# Nanobody variants against Cse2/CasB

The target is the type I-E CRISPR-associated protein Cse2/CasB from Actinomycetes.

Target sequence: MSDHPSLNPADQPSDAPSQQMLVDRAFVATIMKRCIDDRGARAALRSGLGKTLDRVPRMHTIVAPLLPDWTMGKPDVQRAYYTVASVIALLPSDQIQDTQEHFGPEGSNTGRYGQSLGRTLAEAVTSGTRKGIRESAAETRINLLTKQSVEGLHRHLPSTLRQLQGAGVPVDYARLIKDLRNWRRYRGDISRYWLQDFYRARFKADLEAAQQAGSEANAAPQT

Starting nanobody, numbered sequentially along the chain: EVQLVESGGGLVQPGGSLTLSCAASGFTYGPDFMAWYRQAPGKKRELVAGIDIRGKAYYMDSVKGRFTISRDNAKNSVYLQMNSLRAEDTAVYYCATSDDYDPDVVLTEEAMNLWGQGTLVTVSS

A model of the two together, with the target as the first chain:
Amino acid sequence: MSDHPSLNPADQPSDAPSQQMLVDRAFVATIMKRCIDDRGARAALRSGLGKTLDRVPRMHTIVAPLLPDWTMGKPDVQRAYYTVASVIALLPSDQIQDTQEHFGPEGSNTGRYGQSLGRTLAEAVTSGTRKGIRESAAETRINLLTKQSVEGLHRHLPSTLRQLQGAGVPVDYARLIKDLRNWRRYRGDISRYWLQDFYRARFKADLEAAQQAGSEANAAPQT
Amino acid sequence: EVQLVESGGGLVQPGGSLTLSCAASGFTYGPDFMAWYRQAPGKKRELVAGIDIRGKAYYMDSVKGRFTISRDNAKNSVYLQMNSLRAEDTAVYYCATSDDYDPDVVLTEEAMNLWGQGTLVTVSS
């Protein structure tokens, strides 16, 4: 008798995100839609910027129904969702749409890991003619964030997101939720990932700039 | 292209020992959480043991004290040392990974987003 049900592990794509990452991406999409469609909801979400869960009375009607069931009784985990909802509400509608184009269902980031805030800060550095933040300021910011307790991280995120908004660089909010809800237990590992992502992305950008300069020198007209 | 490759399965007598190995390749990062699952004929697939990136191990009750999970982060590999094997340990054993860290998330089959092809362990009297 064959015992080959469709429970074969090959039924999962090798580069697919986990179900929890899909849940977090759906949460972000819902918050973004609320911020576009409902000015009152956007205002309510903004009212919680930088605040603890006991100081966000206007956010609960929007965020609480969207919390995954397993997060009940876990305030540090719940706070990740509230903070991310509040910082999404900082974005103007055109930047929400740009974020959906990069990290939504049809966006360029379809991989299992998403994009860390460390990589995003590296991408926000001024590049060619694109306005951004100074490299030293981005480096100072990532080193500040990665030394924070969970409380300090939540307090510094609004100003960090304002810097990224000013640079016009989209943020992967679902990846940010994952990192925030895991920060208290796994800070050492997550901070290392953010720092490695930052410096590796800066090195790659510098290498690409050098290669482009060399390629332009070698791009003489040909037949 | 990311892969998990299991090895070390085989036929063993009750009370015997086996070591299963799982090598992860093609990852930009190493996997954050690694686990062994097993599926006996006609049964649901179940978590046997898991290990996070810091080396904290989790076990199902029936294997505690008999099985030991370990990992080598330099090789992106996880190992399952199985001692005092019993007939009920007969199953196909699968290596799996998750892109999450939270023990309330990663200790479920739904949290695993990459699976190996499996290696058969037969414990026969």

All structures and outcomes here come from computed predictions of the interface, and no affinity has been measured.

1. What does Leu114→Ile do in the binder's CDR3 loop, where the leucine rests against target Ser14? The design ranks lower than the starting nanobody, which remains the current lead. No reliable binding pose emerges. Isoleucine branches closer to the backbone and may fit this spot less easily, but there are no modelled contacts to confirm that.

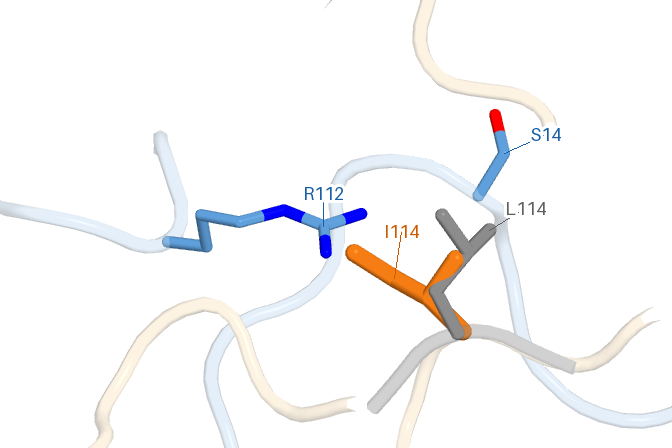
Leu114→Ile is laid onto the earlier pose near target Ser14 and Arg112, with the old side chain gray, the new one orange and target residues blue. These views use one predicted model apiece and draw its polar contacts as dashes; the discussion ignores those that don't recur across predictions.

2. How do Tyr29→Arg and Tyr101→Leu fare together? In CDR1, Tyr29 lies against target Tyr193 and Asp197, hydrogen bonding to the latter. In CDR3, Tyr101 contacts target Asn182, Tyr186, Ile190 and Tyr193. The pair outperforms the start in silico and becomes the current lead. Arg29 keeps the Tyr193 contact and forms a salt bridge with Asp197, while Leu101 retains Tyr186 and Ile190. The pose shifts, and binder Leu114 and Trp115 lose their contacts near the target's N-terminus. The new charge pair may help, but neither mutation can be credited alone.

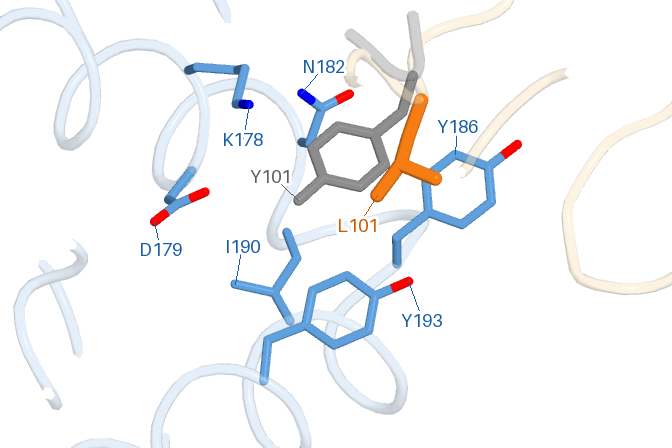
Tyr101→Leu is shown among target Asn182, Tyr186, Ile190 and Tyr193.

3. Does Asp102→Asn matter at a CDR3 position that hydrogen bonds to target Asn182 through its backbone? The ranking is essentially unchanged, and the current lead stays. Asn102 keeps that bond and adds contact with target Trp70. A backbone bond needs no particular side chain, which may be why the charge is dispensable.

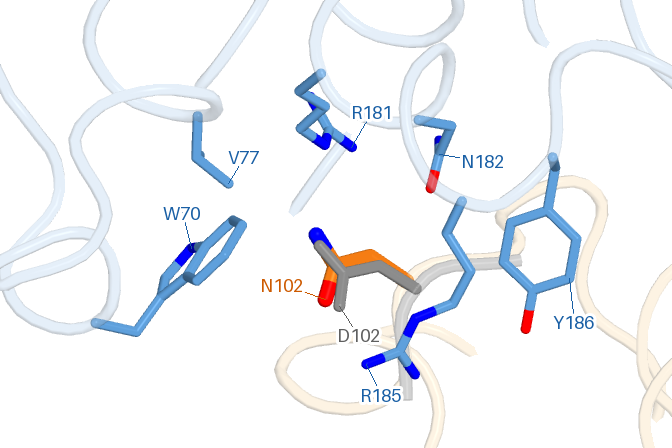
Asp102→Asn is shown with target Trp70, Asn182 and Arg185.

4. What about Asp102→Ile, which puts a hydrophobic side chain beside the same backbone bond to target Asn182? This is a predicted gain, and the design becomes the current lead. Ile102 preserves the bond and leans on target Trp70, while binder Leu101 loses its backbone bond to Tyr186 and its contact with Ile190. Nonpolar packing could contribute, but asparagine also reaches Trp70 without benefit, so the contacts do not fully explain the result.

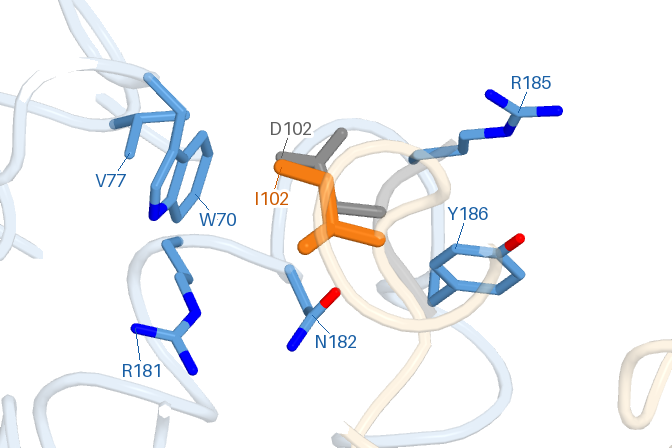
Asp102→Ile appears beside target Trp70, Val77 and Asn182.

5. What follows from combining Leu101→Ile and Ile102→Val? Binder Leu101 sits against target Tyr186, and Ile102 touches target Trp70 and bonds to Asn182. The design is expected to be a much weaker binder and is set aside. It cannot be placed on the target with confidence. Even conservative changes in branching and size may disturb this loop, though the two effects cannot be separated.

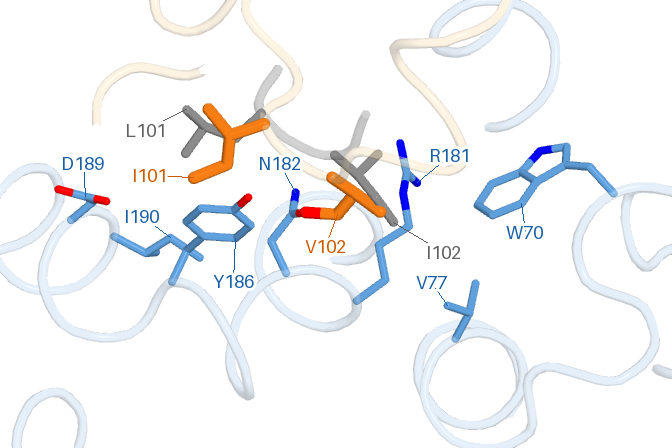
Leu101→Ile and Ile102→Val are shown with target Trp70, Asn182, Tyr186 and Ile190.

6. How does the interface respond to Arg54→Glu in CDR2? The arginine forms a salt bridge with target Asp189, lies against Tyr186 and hydrogen bonds to the backbone of Arg185. The predicted loss is large, so the current lead stands. No dependable pose is found. A likely reason is that glutamate brings a negative charge toward Asp189, turning attraction into repulsion.

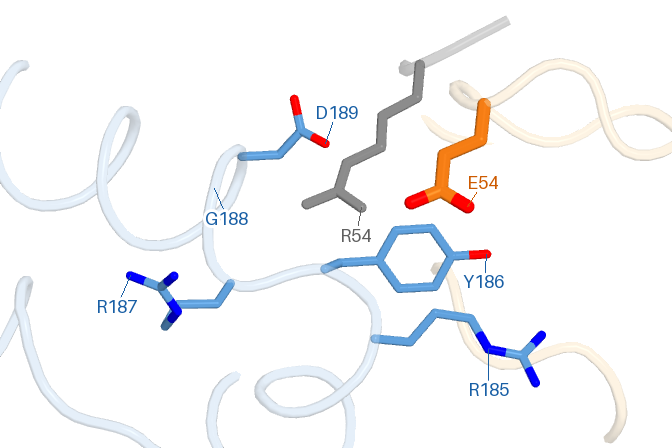
Arg54→Glu is shown near target Arg185, Tyr186 and Asp189.

7. What happens with Asp99→Tyr in CDR3? The aspartate nestles against target Arg112 and Tyr113, hydrogen bonds to the Tyr113 backbone, and uses its own backbone to bond to target Lys178. The design ranks far lower and is not kept. Its placement on the target is uncertain. An aromatic ring may be too bulky for a site that accommodates a short, polar side chain.

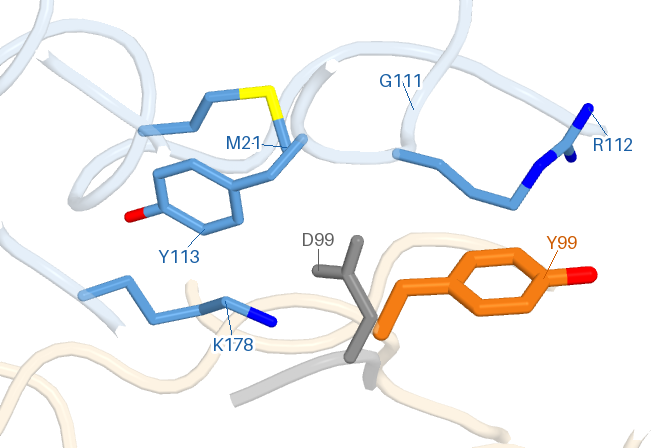
Asp99→Tyr is laid onto the earlier pose beside target Arg112, Tyr113 and Lys178.

8. Where does Glu110→Arg rank, reversing the charge of a CDR3 residue that touches target Gln19 and pairs with it backbone to backbone? The modelled interface improves, making this the current lead. Arg110 keeps those contacts and extends the backbone pairing to target Gln20. Binder Ile53 loses contact with target Asp189, as does Ile102 with Trp70. The benefit plausibly comes from the backbone arrangement, since the arginine forms no salt bridge.

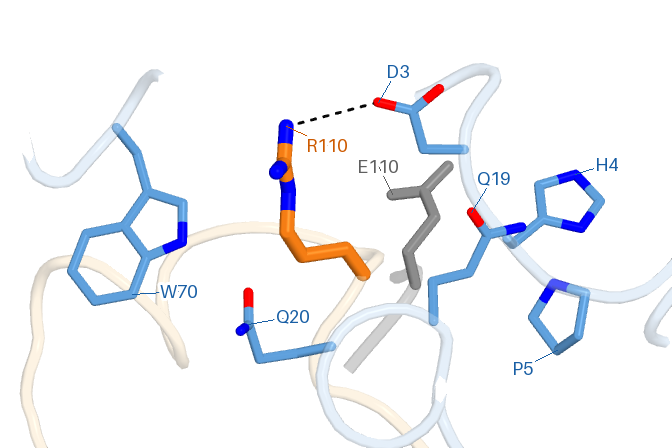
Glu110→Arg appears with target Gln19, Gln20 and Trp70.

9. What does the reversal Ile102→Asp do, now that the isoleucine holds only its backbone bond to target Asn182? The two designs rank about level, and the current lead keeps Ile102. Asp102 retains the bond and adds a salt bridge to target Arg185, while binder Leu101 regains target Ile190. Isoleucine's earlier advantage therefore seems to depend on the surrounding sequence and pose.

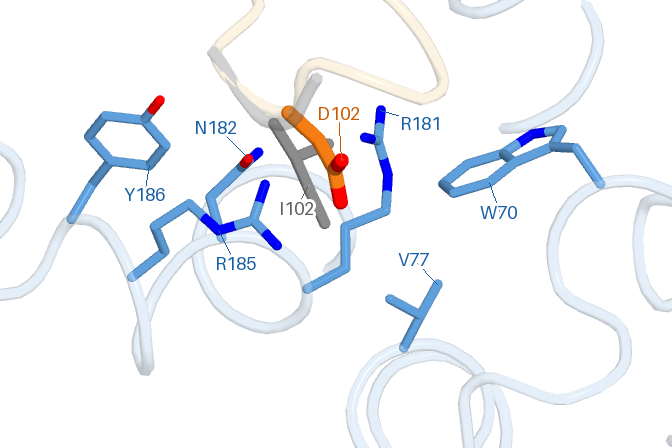
Ile102→Asp is shown with target Trp70, Asn182 and Arg185.

10. Does Phe27→Gln, at a CDR1 position with no consistent target contact, change the prediction? It makes no appreciable difference and is not carried forward. Gln27 only grazes target Arg112. Binder Ile102 gains packing against target Trp70, Arg181 and Asn182, while binder Val2 loses target Asp15. Position 27 is probably too peripheral to matter much.

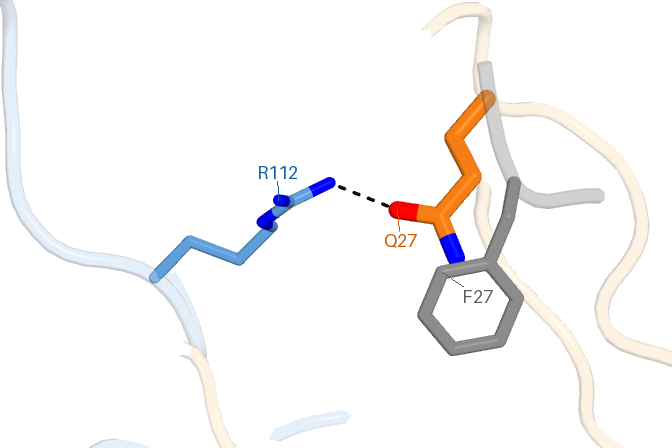
Phe27→Gln is shown near target Arg112.

11. What comes of Ala111→Gly, which removes a methyl group from a CDR3 residue that just brushes target Ser18 and Gln20? The design is expected to be a stronger binder and becomes the current lead. Gly111 has only a faint contact with Ser18, so no new interaction accounts for the gain. Glycine's flexibility might let the loop settle more comfortably.

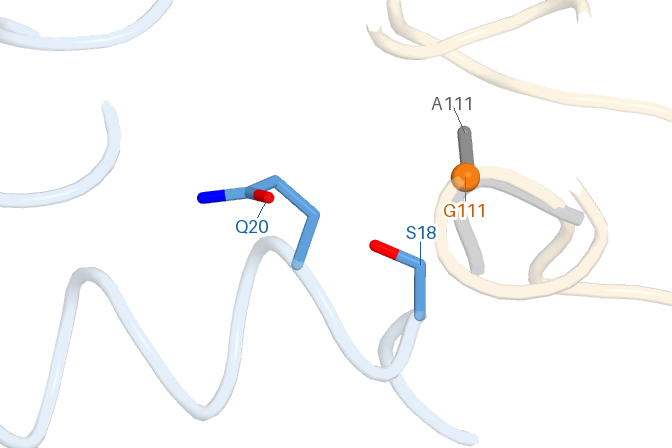
Ala111→Gly appears beside target Ser18 and Gln20.

12. How do Asp104→Thr and Asn113→Phe perform as a pair in CDR3? Asp104 contacts target Trp70 and forms a salt bridge with Lys74, while Asn113 rests on target Ser18. The design underperforms in silico, and neither mutation is kept. Thr104 touches the same residues but trades the salt bridge for a hydrogen bond. Phe113 lies against target Gly111 and Arg112 and pairs with the Ala16 backbone. Binder Arg29 and Arg110 also gain contacts. The lost charge pair may outweigh these additions, although this design alone cannot show that.

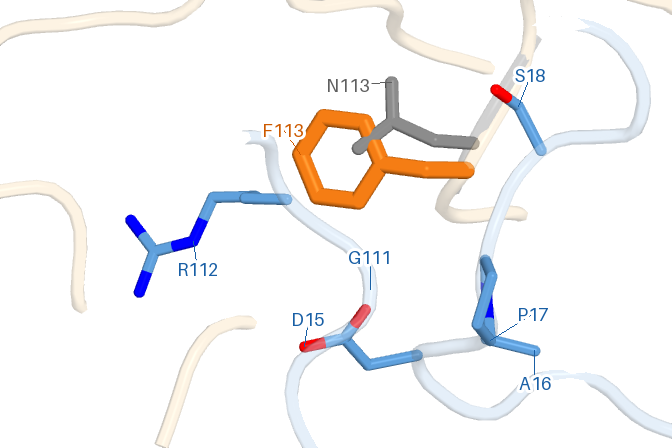
Asn113→Phe is shown with target Ala16, Ser18, Gly111 and Arg112.

13. What is the effect of Arg29→Trp? The binder's arginine touches target Tyr193 and pairs with Asp197, while also sitting near the like charge of target Arg175. The modelled interface deteriorates, so Arg29 stays. Trp29 makes only glancing contact with target Gln196 and Asp197. Losing the salt bridge and the Tyr193 packing apparently costs more than any relief from repulsion.

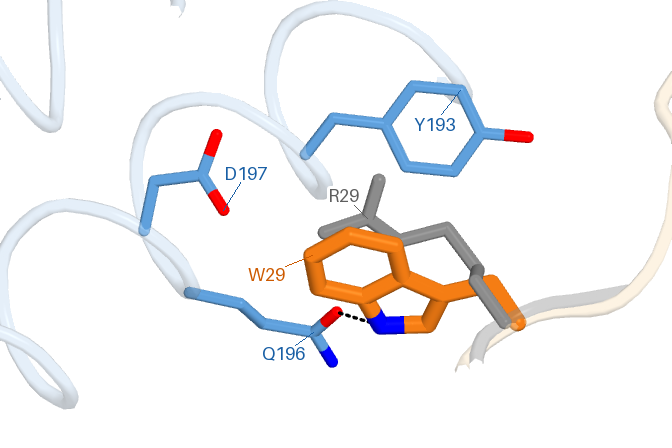
Arg29→Trp is shown beside target Tyr193, Gln196 and Asp197.

14. How does Asp100→Tyr fare alongside Gly111→Ala? Binder Asp100 contacts target Lys178, forms a salt bridge with Arg181 and hydrogen bonds to Asn182, whereas binder Gly111 merely skims target Ser18. The result is a large predicted loss, leaving the current lead in place. No trustworthy pose is obtained. Restoring alanine undoes an earlier gain, and tyrosine probably disrupts the aspartate's polar network, but its share of the loss is not isolated.

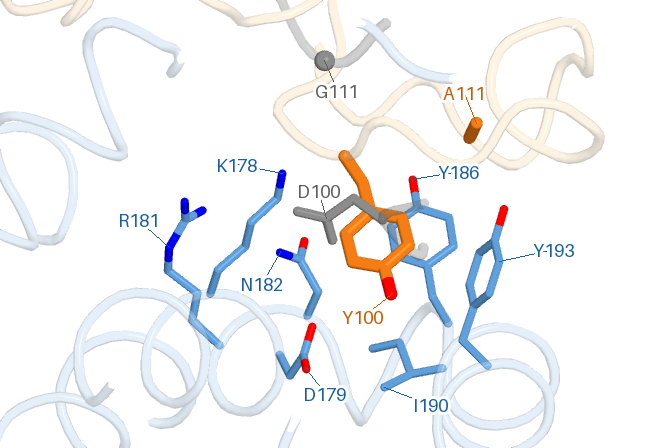
The design with Asp100→Tyr and Gly111→Ala is shown around target Lys178, Arg181 and Asn182.

15. What if Arg54→Gly removes the binder side chain that engages target Arg185, Tyr186 and Asp189? The prediction holds about steady, and the current lead is retained. Gly54 makes no lasting target contact, but binder Tyr58 gains a hydrogen bond to Arg185, which may compensate. This suggests that glutamate's poor showing here owes more to its negative charge than to the missing arginine.

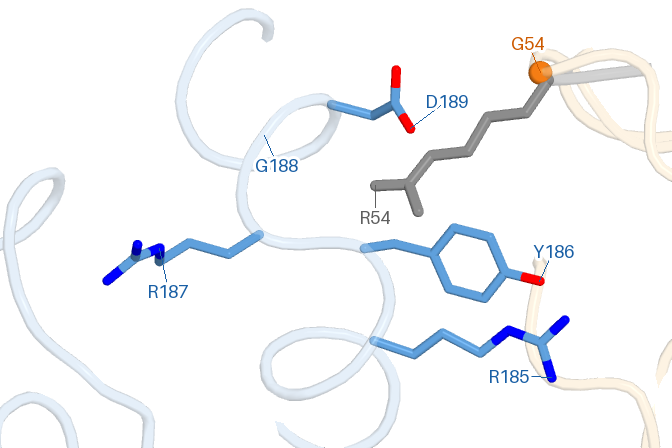
Arg54→Gly appears with target Arg185, Tyr186 and Asp189.

16. What does Asp104→Thr do alone, at the binder position that touches target Trp70 and pairs with the charge of Lys74? It ranks lower than the current lead and is dropped. Thr104 again keeps the packing and hydrogen bonds to Lys74, and binder Tyr58 gains a bond to target Arg185. This mutation is thus enough for a predicted loss without Phe113, probably because a neutral hydroxyl is a poorer partner for lysine than a carboxylate.

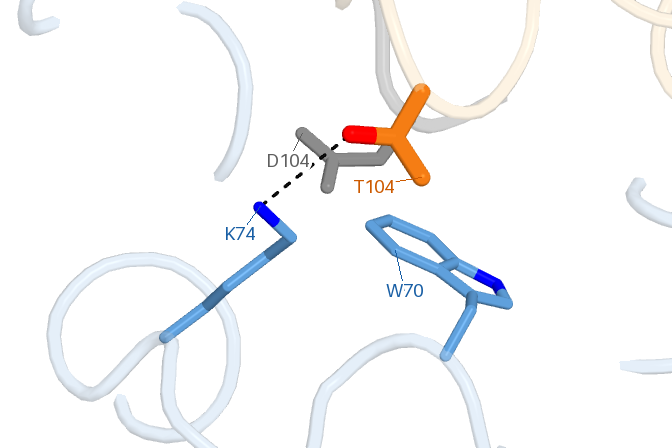
Asp104→Thr is shown with target Trp70 and Lys74.

17. Does Arg110→Asp alter the ranking, given that the binder's arginine rests on target Gln19 and pairs with the backbones of Gln19 and Gln20? The design performs about equally in silico, and Arg110 stays. Asp110 preserves all those contacts, and binder Asn113 gains one with target Met21. With opposite charges serving alike, backbone pairing looks like the important feature here.

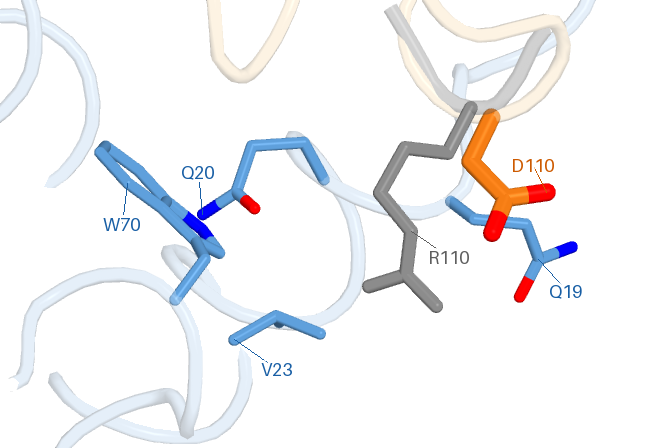
Arg110→Asp is shown near target Gln19, Gln20, Val23 and Trp70.

The best overall is design 11, which carries Tyr29→Arg, Tyr101→Leu, Asp102→Ile, Glu110→Arg and Ala111→Gly. It ranks far higher than the start, and its interface is predicted with confidence.

Final sequence: EVQLVESGGGLVQPGGSLTLSCAASGFTRGPDFMAWYRQAPGKKRELVAGIDIRGKAYYMDSVKGRFTISRDNAKNSVYLQMNSLRAEDTAVYYCATSDDLIPDVVLTERGMNLWGQGTLVTVSS

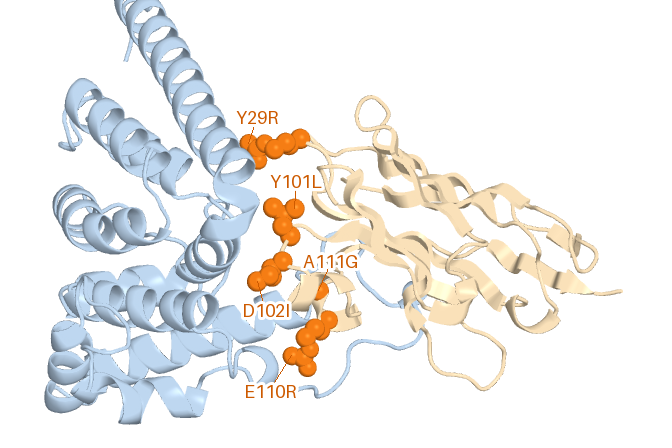
The whole final complex is shown with the target pale blue, the binder pale orange and the side chains that differ from the start as orange spheres.

The predictions favor a binder that complements the charges on the target's helices. That means arginine at binder position 29 facing Asp197, and aspartate at 104 facing Lys74. Aspartate at 100, facing Arg181 and Asn182, probably matters too, though it is never changed alone. Around these, binder Leu101 packs against target Tyr186, Pro103 against Arg185, and Val105 against Gln20 and Trp70, while binder Asp32 and Asp52 hydrogen bond to Tyr193 and Tyr186 respectively. Of these supporting positions, only 101 is varied.

Binder positions 102 and 110 bond through their backbones and are more permissive: in the later designs, 102 takes isoleucine or aspartate, and 110 takes arginine or aspartate. Along the target's N-terminal stretch, the predictions prefer glycine to alanine at binder position 111 and leucine to isoleucine at 114. Position 54 accepts arginine or glycine.

The predictions disfavor glutamate at binder position 54 near target Asp189, tryptophan at 29, threonine at 104, tyrosine in place of the compact aspartate at 99 and probably at 100, and the combination of Ile101 with Val102.